The starting design is a 112-residue nanobody directed at an OmpA-like domain-containing protein from an unclassified Caulobacter.

Target sequence: MMKRRDVLALAAGLSGLAVTRAAASSRPIPFTIVYFKPGGYEIDQRSVEDIPKLAARMLDPAEGSFGGRVSVKGHADGVELEAGLKRLALNRAQVVVETLVAAGVPRRRFFIEAAAEPMYPNDKADQRNCMAMVAW

Starting nanobody: EVQLVESGGGLVQAGGSLRLSCVASGITVSDSILAWYRQPPGNERDWVATIFPRFINYADSVKGRFTVSRDNAKNTLYLQMNSLEPEDTATYYCWDHEHDIWGQGTLVTVSS

Predicted structure:
Amino acid sequence: MMKRRDVLALAAGLSGLAVTRAAASSRPIPFTIVYFKPGGYEIDQRSVEDIPKLAARMLDPAEGSFGGRVSVKGHADGVELEAGLKRLALNRAQVVVETLVAAGVPRRRFFIEAAAEPMYPNDKADQRNCMAMVAW
Amino acid sequence: EVQLVESGGGLVQAGGSLRLSCVASGITVSDSILAWYRQPPGNERDWVATIFPRFINYADSVKGRFTVSRDNAKNTLYLQMNSLEPEDTATYYCWDHEHDIWGQGTLVTVSS
């Protein structure tokens, strides 16, 4: 789609309500999950292809979230936490932020968090927890 | 096969309440990311709320009026809607994030 214009930044100054009206009508998914390879902060191949799409949404003045704050919360699975990888959740969030900044999203939009516990707690080896959630 | 079946919609007067149900099969609701969306007549689907295994997020327009919950024994997601307004009129859908599966929806009509 397609009528999305690369507006030179001016559209963000019009009105927050005007910016949100039509964007909510298509498929307002208020978050994206970026997956990582276990044990580290290398983005999983399946999520690498999603990064340009995510950046494009954040830069689209027709999106309801245009110009707004973006939360990036990193997670680790139970096995990683037991192995003492204390900074892994934070590093995952930081990698996502740097990747989106490299794609043109202003750094000042991002707020980084690290989850103390897995999102999916039932199986500590559940690799769905090797991720960062980007929310806006 | 993942299936989601919504129910509980109907006609209600402004200020009233309804509780919607989404019965799930093929997934475990306590270990899933699930959402409620709504589609007002003639419009696109709008996000209402998302329930994660450990927390719930709501759209600003429904905060304080709508509550999401689940009954793990019945594998069912609920949407309790209070203080309903005519602009809440929509077909309500539940959605499973992992499989990108939607239910067929249940219609809520709020009359003045």

All structures and binding outcomes here are computed predictions, and none comes from an assay. Residues are numbered sequentially along each chain, without an antibody scheme.

The nanobody sits across strands and loops of the target. Its Ile33, Thr50, Phe52 and His97 gather around target Phe31, while its CDR2 loop covers target Met119. Binder Arg54 forms a salt bridge with target Glu117, and binder Asp31 and Glu98 both pair with target Arg128. Framework residues meet the target loop from Ser26 to Pro30. Each round mutates the parent sequence, meaning the best design so far.

## Round 1: F52N/P53L

Introduced into this binder, F52N/P53L is a predicted setback for binding. In the parent sequence, Phe52 lies against target Phe31, Met119 and Met133, and Pro53 against target Met119 and Tyr120. The variant cannot be placed reliably. Asparagine may suit this greasy patch poorly, or the loop may miss proline's rigidity. Neither mutation is kept.

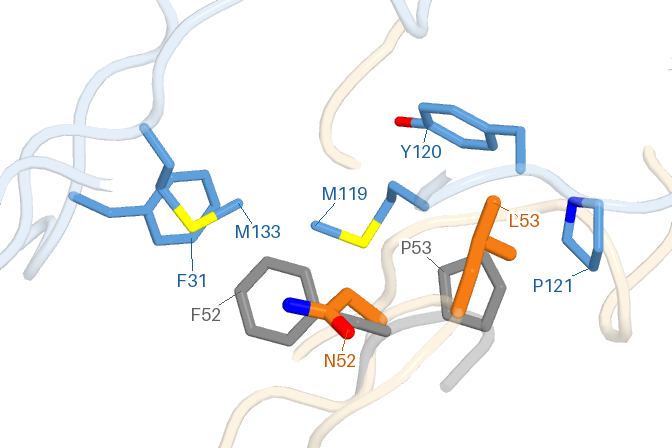
F52N/P53L laid onto the parent pose near target Phe31, Met119, Tyr120 and Met133, with old side chains gray, new ones orange and target residues blue. The close-ups each come from a single predicted structure, whose polar contacts are dashed; the text follows the consensus of the predictions, so the two can differ.

## Round 2: T50S/F52M

The binder with T50S/F52M is a weaker predicted hit than the parent sequence, which stays. Both original residues touch target Phe31, and the new contacts are uncertain. Methionine is hydrophobic but lacks a flat ring, and serine lacks threonine's methyl group, so either could loosen the packing.

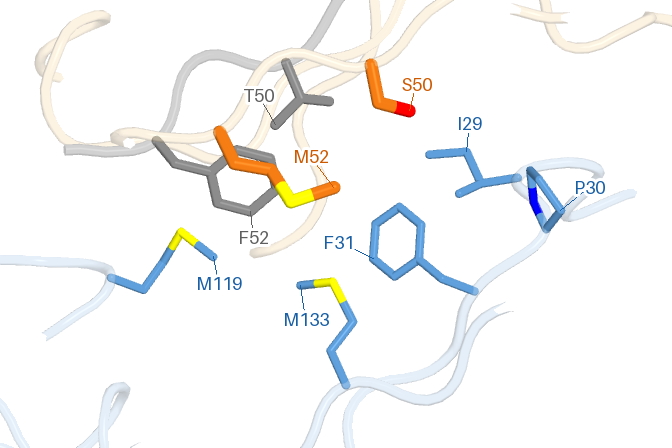
T50S/F52M beside target Pro30, Phe31, Met119 and Met133.

## Round 3: F55S/N57D

Versus the parent sequence, F55S/N57D is predicted to bind better. Binder Phe55 rests on target Met119, whereas Ser55 has no lasting contact, and position 57 has none before or after. The contacts do not explain the gain, although this ring appears dispensable. Both mutations are carried forward.

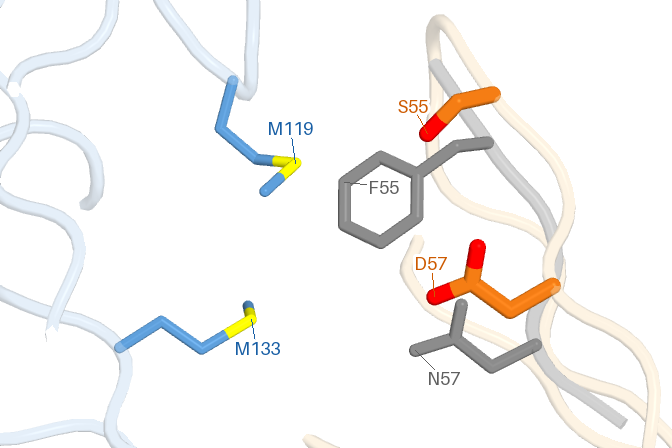
F55S/N57D with target Met119 and Met133.

## Round 4: D31S

Computed binding after D31S is worse than that of the parent sequence. In CDR1, Asp31 touches target Asn122 and holds target Arg128 through a salt bridge and a backbone hydrogen bond. The serine variant has no dependable pose. The salt bridge probably outweighs any repulsion from nearby target Asp126, and the aspartate stays.

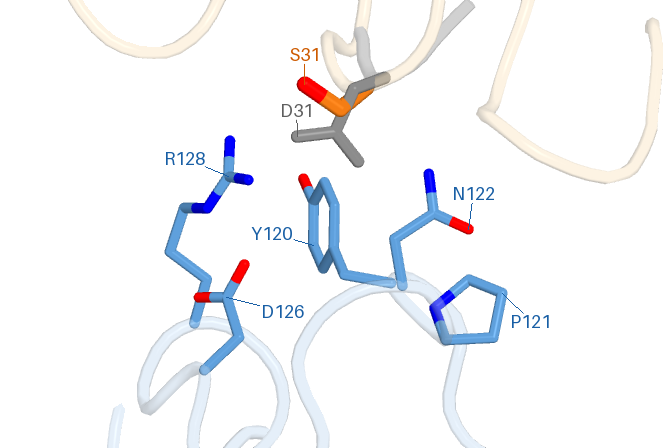
D31S near target Asn122, Asp126 and Arg128.

## Round 5: I33V/F52T

For the I33V/F52T variant, the predicted strength of binding shrinks sharply. Binder Ile33 normally meets target Tyr120, while binder Phe52 covers the hydrophobic patch. Both replacements are smaller and may leave gaps, though the model is too uncertain to show them. The pair is dropped.

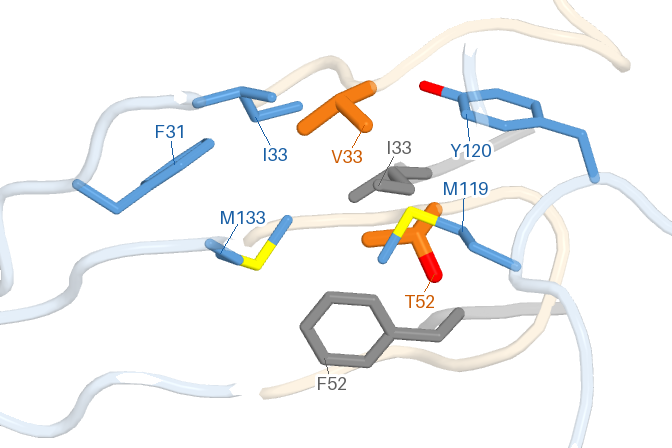
I33V/F52T among target Phe31, Met119, Tyr120 and Met133.

## Round 6: I33A/R54Y

The affinity prediction for I33A/R54Y is a steep decline from the parent sequence, which stands. Binder Arg54 lies along target Glu117 and Pro121, pairing with the glutamate and hydrogen bonding to the backbone of target Pro118. No clear pose emerges for the variant. Tyrosine cannot supply the charge, and alanine may fall short of target Tyr120, so either could be responsible.

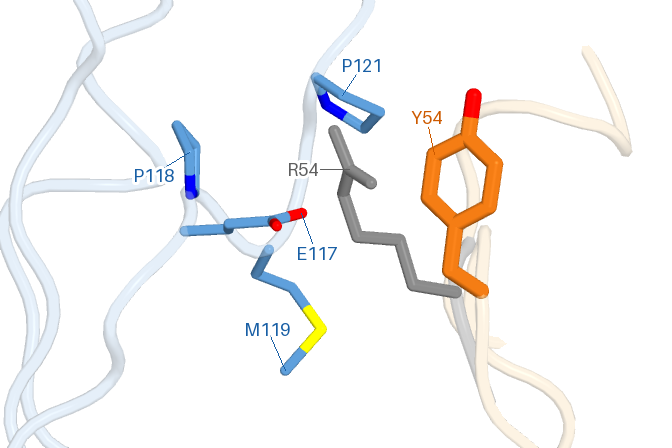
R54Y laid onto the parent pose beside target Glu117, Pro118 and Pro121.

## Round 7: H97F/D100K

Introducing H97F/D100K is a predicted improvement for binding. In CDR3, His97 contacts target Phe31 and Ile33; Phe97 keeps both and reaches target Ile29 as the pose shifts. Binder Asp100 grazes target Lys3, Arg4 and Arg5, while Lys100 has no stable partner. A less polar ring plausibly suits this nonpolar surface, but the two effects cannot be separated. Both mutations join the parent sequence.

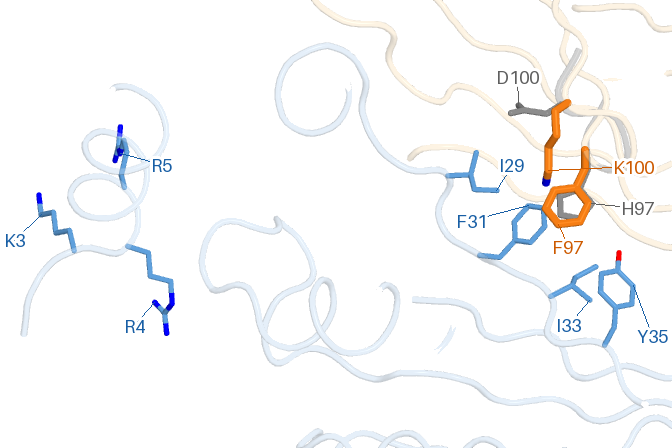
H97F/D100K with target Lys3, Arg4, Arg5, Ile29, Phe31 and Ile33.

## Round 8: P53D

The binder with P53D is a far weaker predicted hit than the parent sequence. Binder Pro53 nestles against target Met119 and Tyr120, and the variant has no trustworthy placement. Burying a charge there is probably costly, and freeing the backbone may unsettle CDR2. Proline is retained.

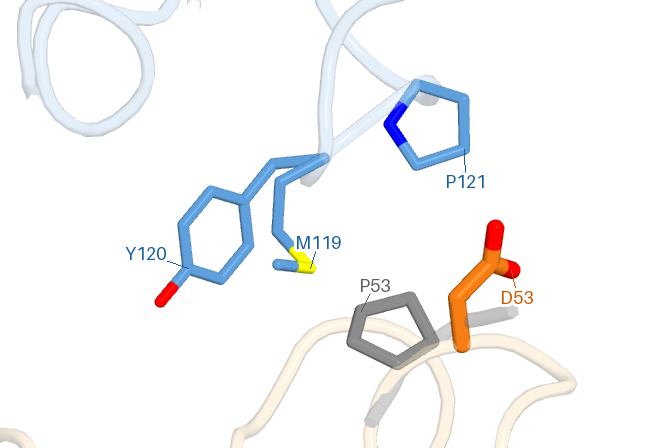
P53D laid onto the parent pose near target Met119, Tyr120 and Pro121.

## Round 9: S30I

Compared with the parent sequence, S30I is expected to bind worse. Either residue at binder position 30 only brushes target Asn122, but with isoleucine the neighboring binder Asp31 loses its packing against that asparagine. The added bulk seems to disturb CDR1 without earning a contact, and serine stays.

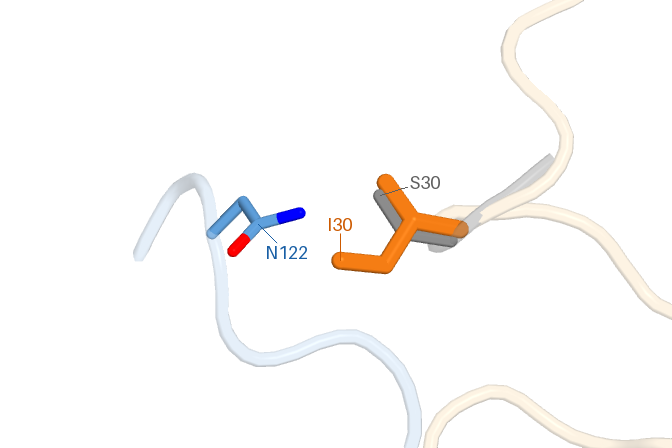
S30I beside target Asn122.

## Round 10: F52V

Modelled binding after F52V is far worse than that of the parent sequence, and the mutation is discarded. This change isolates the binder ring that spans target Phe31, Met119 and Met133. The valine variant's contacts are unresolved, but hydrophobicity alone appears insufficient: the site probably needs phenylalanine's reach and broad face.

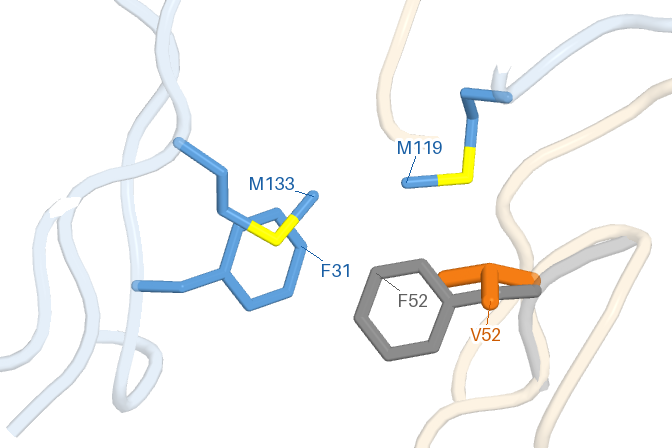
F52V laid onto the parent pose against target Phe31, Met119 and Met133.

## Round 11: F52Y/F97N

For the F52Y/F97N variant, computed binding strength falls steeply. Both original rings press on target Phe31, and the variant finds no convincing pose. Tyrosine may push a hydroxyl into nonpolar surroundings, while asparagine removes the ring that also meets target Ile29 and Ile33. The loss cannot be assigned to either alone, and neither is kept.

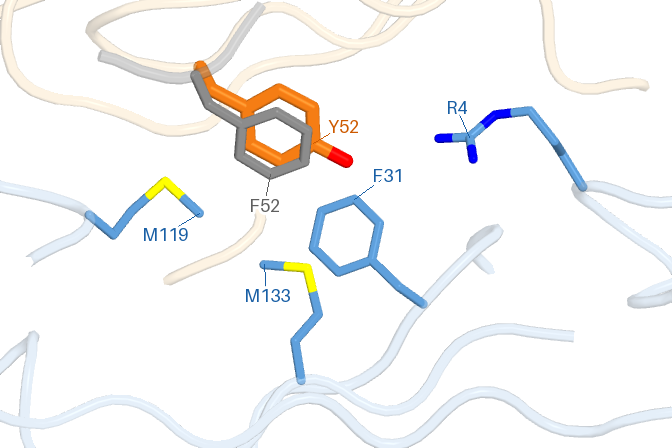
F52Y with target Arg4, Phe31, Met119 and Met133.

## Round 12: I33A/E98L

Predicted affinity for I33A/E98L shows a large decline from the parent sequence, which is retained. There, binder Ile33 touches target Phe31 and Tyr120, and binder Glu98 pairs with target Arg128. The variant's geometry is uncertain, but reduced packing and a missing negative charge are both plausible causes.

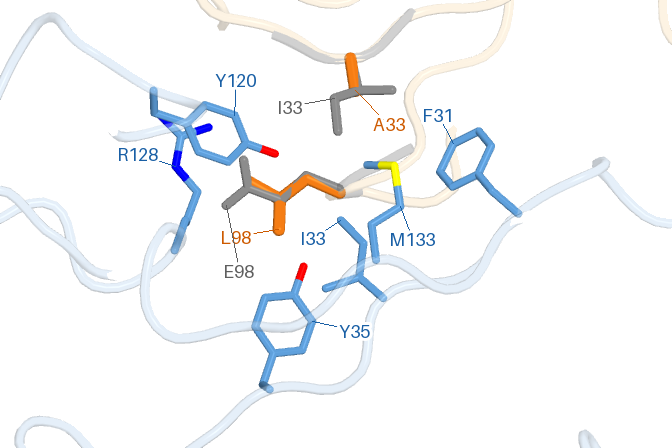
I33A/E98L laid onto the parent pose near target Phe31, Tyr120 and Arg128.

## Round 13: S30R/R54L

In this binder, S30R/R54L is a predicted setback for binding and is dropped. Binder Arg30, like serine, only skims target Asn122. Binder Leu54 still touches target Glu117 and Pro121 but loses arginine's salt bridge and hydrogen bond, suggesting that packing cannot replace them. However, the pose also shifts and binder Asp31 stops packing against target Asn122, so the cause may be shared.

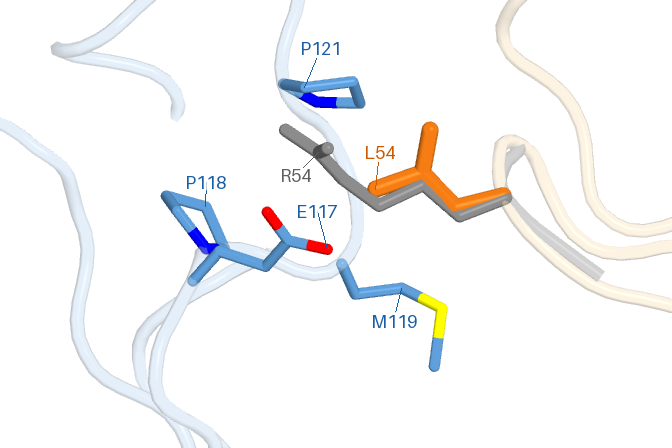
R54L beside target Glu117, Pro118 and Pro121.

## Round 14: I56T

The binder with I56T is a stronger predicted hit than the parent sequence. Neither residue at position 56 keeps contact with the target. Elsewhere, framework Asp46 and Trp47 gain hydrogen bonds to the backbone of target Arg27, the tryptophan through its own backbone. The benefit therefore looks indirect, perhaps a change in how the framework settles. The mutation is carried forward.

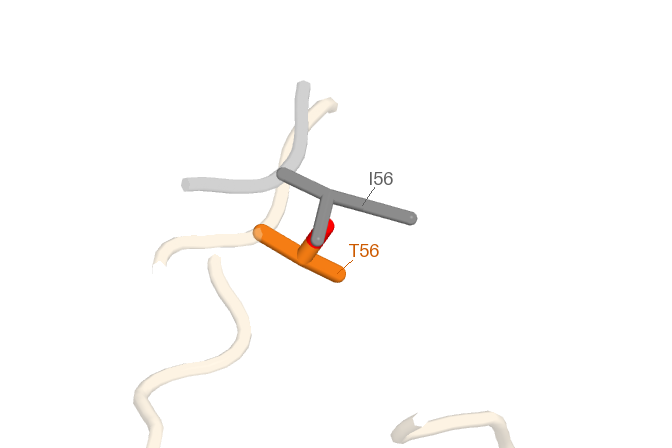
I56T, with no target residue close enough to be drawn.

## Round 15: T50R/E98D

Versus the parent sequence, T50R/E98D is predicted to bind worse. Binder Arg50 keeps threonine's contact with target Phe31 and adds target Ile29 and Pro30, hydrogen bonding to the proline's backbone. Binder Asp98 keeps the salt bridge to target Arg128 and adds a hydrogen bond to target Tyr120.

Binder Asp31 and Tyr37 also gain contacts, but the two framework bonds from the previous round disappear, and binder Pro53 leaves target Tyr120. New contacts may not repay the loss of existing ones, or the cost of a charge beside nonpolar residues. The variant is set aside.

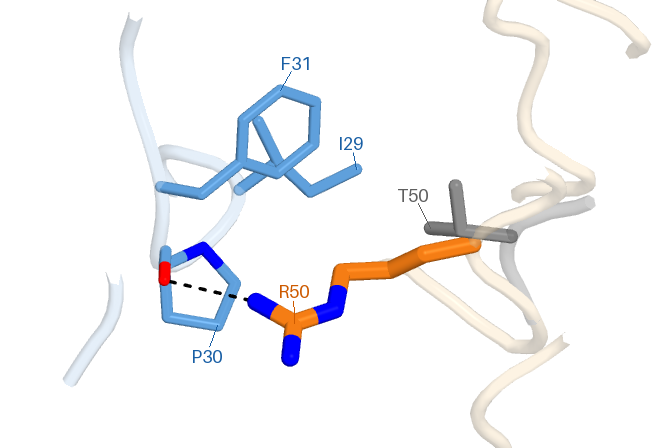
T50R near target Ile29, Pro30 and Phe31, with the old binder laid onto the new pose.

## Round 16: F97Y/E98D

Predicted binding after F97Y/E98D is far better than that of the parent sequence. Binder Tyr97 preserves the ring's packing against target Phe31 and Ile33 and adds a hydrogen bond to the backbone of that isoleucine. Binder Asp98 again gains a bond to target Tyr120 while keeping the bridge to target Arg128.

Each mutation thus adds a polar interaction without surrendering an old one, a likely reason for the gain. Since E98D also appears in a losing pair, its companion matters, but neither mutation is tested alone. Both are adopted.

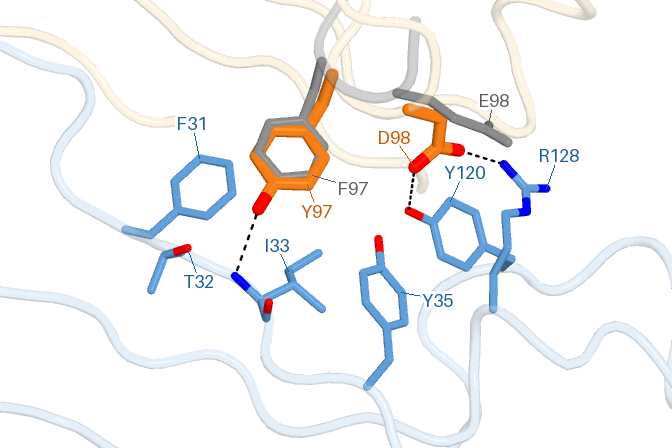
F97Y/E98D with target Phe31, Ile33, Tyr120 and Arg128.

## Round 17: D98L

For the D98L variant, the expected strength of binding shrinks greatly. Binder Leu98 merely grazes target Tyr35 and Arg128, losing both the salt bridge and the hydrogen bond to target Tyr120. Binder Asp31 and Pro53 also lose packing against target Asn122 and Pro121, respectively. This single mutation points to the value of a carboxylate here, and aspartate stays.

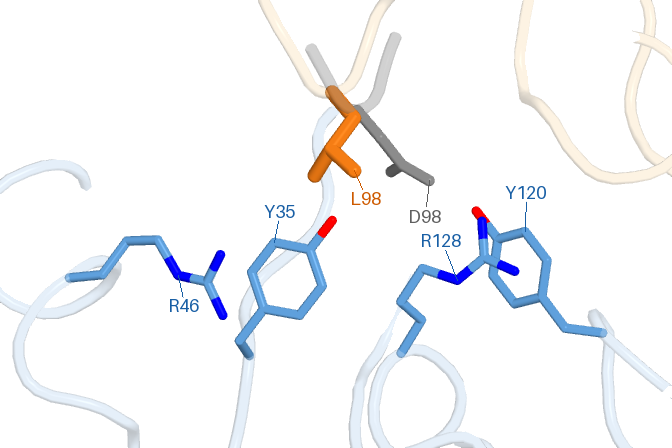
D98L near target Tyr35, Tyr120 and Arg128.

## The resulting design

The best design comes from round 16 and is predicted to bind far better than the start, with a confidently modelled interface. Relative to the start, it carries F55S/I56T/N57D/H97Y/E98D/D100K.

Final nanobody: EVQLVESGGGLVQAGGSLRLSCVASGITVSDSILAWYRQPPGNERDWVATIFPRSTDYADSVKGRFTVSRDNAKNTLYLQMNSLEPEDTATYYCWDYDHKIWGQGTLVTVSS

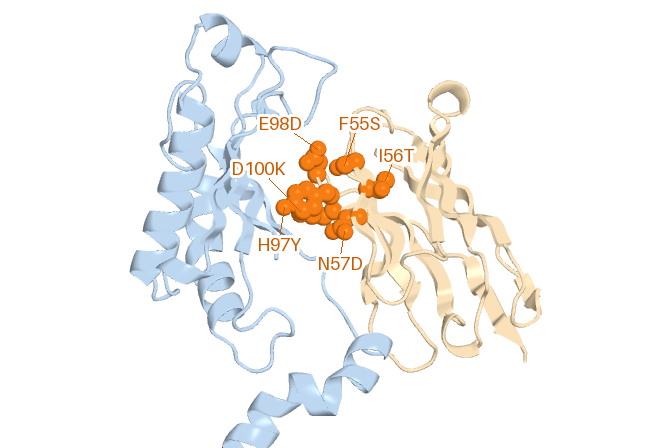
The final complex, with the target pale blue, the binder pale orange and side chains that differ from the start as orange spheres.

The predictions favor a binder that covers the hydrophobic surface around target Phe31 and Met119, using phenylalanine at binder position 52 and proline at 53. Paired mutations also support isoleucine at binder position 33 and, at 97, a tyrosine that both packs and bonds to the target backbone.

Around this core they favor complementary charges: aspartates at binder positions 31 and 98 for target Arg128 and, less certainly, arginine at 54 for target Glu117. Small polar residues suit binder positions 55 to 57, which make no lasting contact in the final design, and the framework's bonds to target Arg27 seem worth preserving. The changes to avoid are shrinking the ring at 52, putting an acid at 53, removing either acid facing target Arg128, and adding bulk at 30 or, more tentatively, a large charged side chain at 50.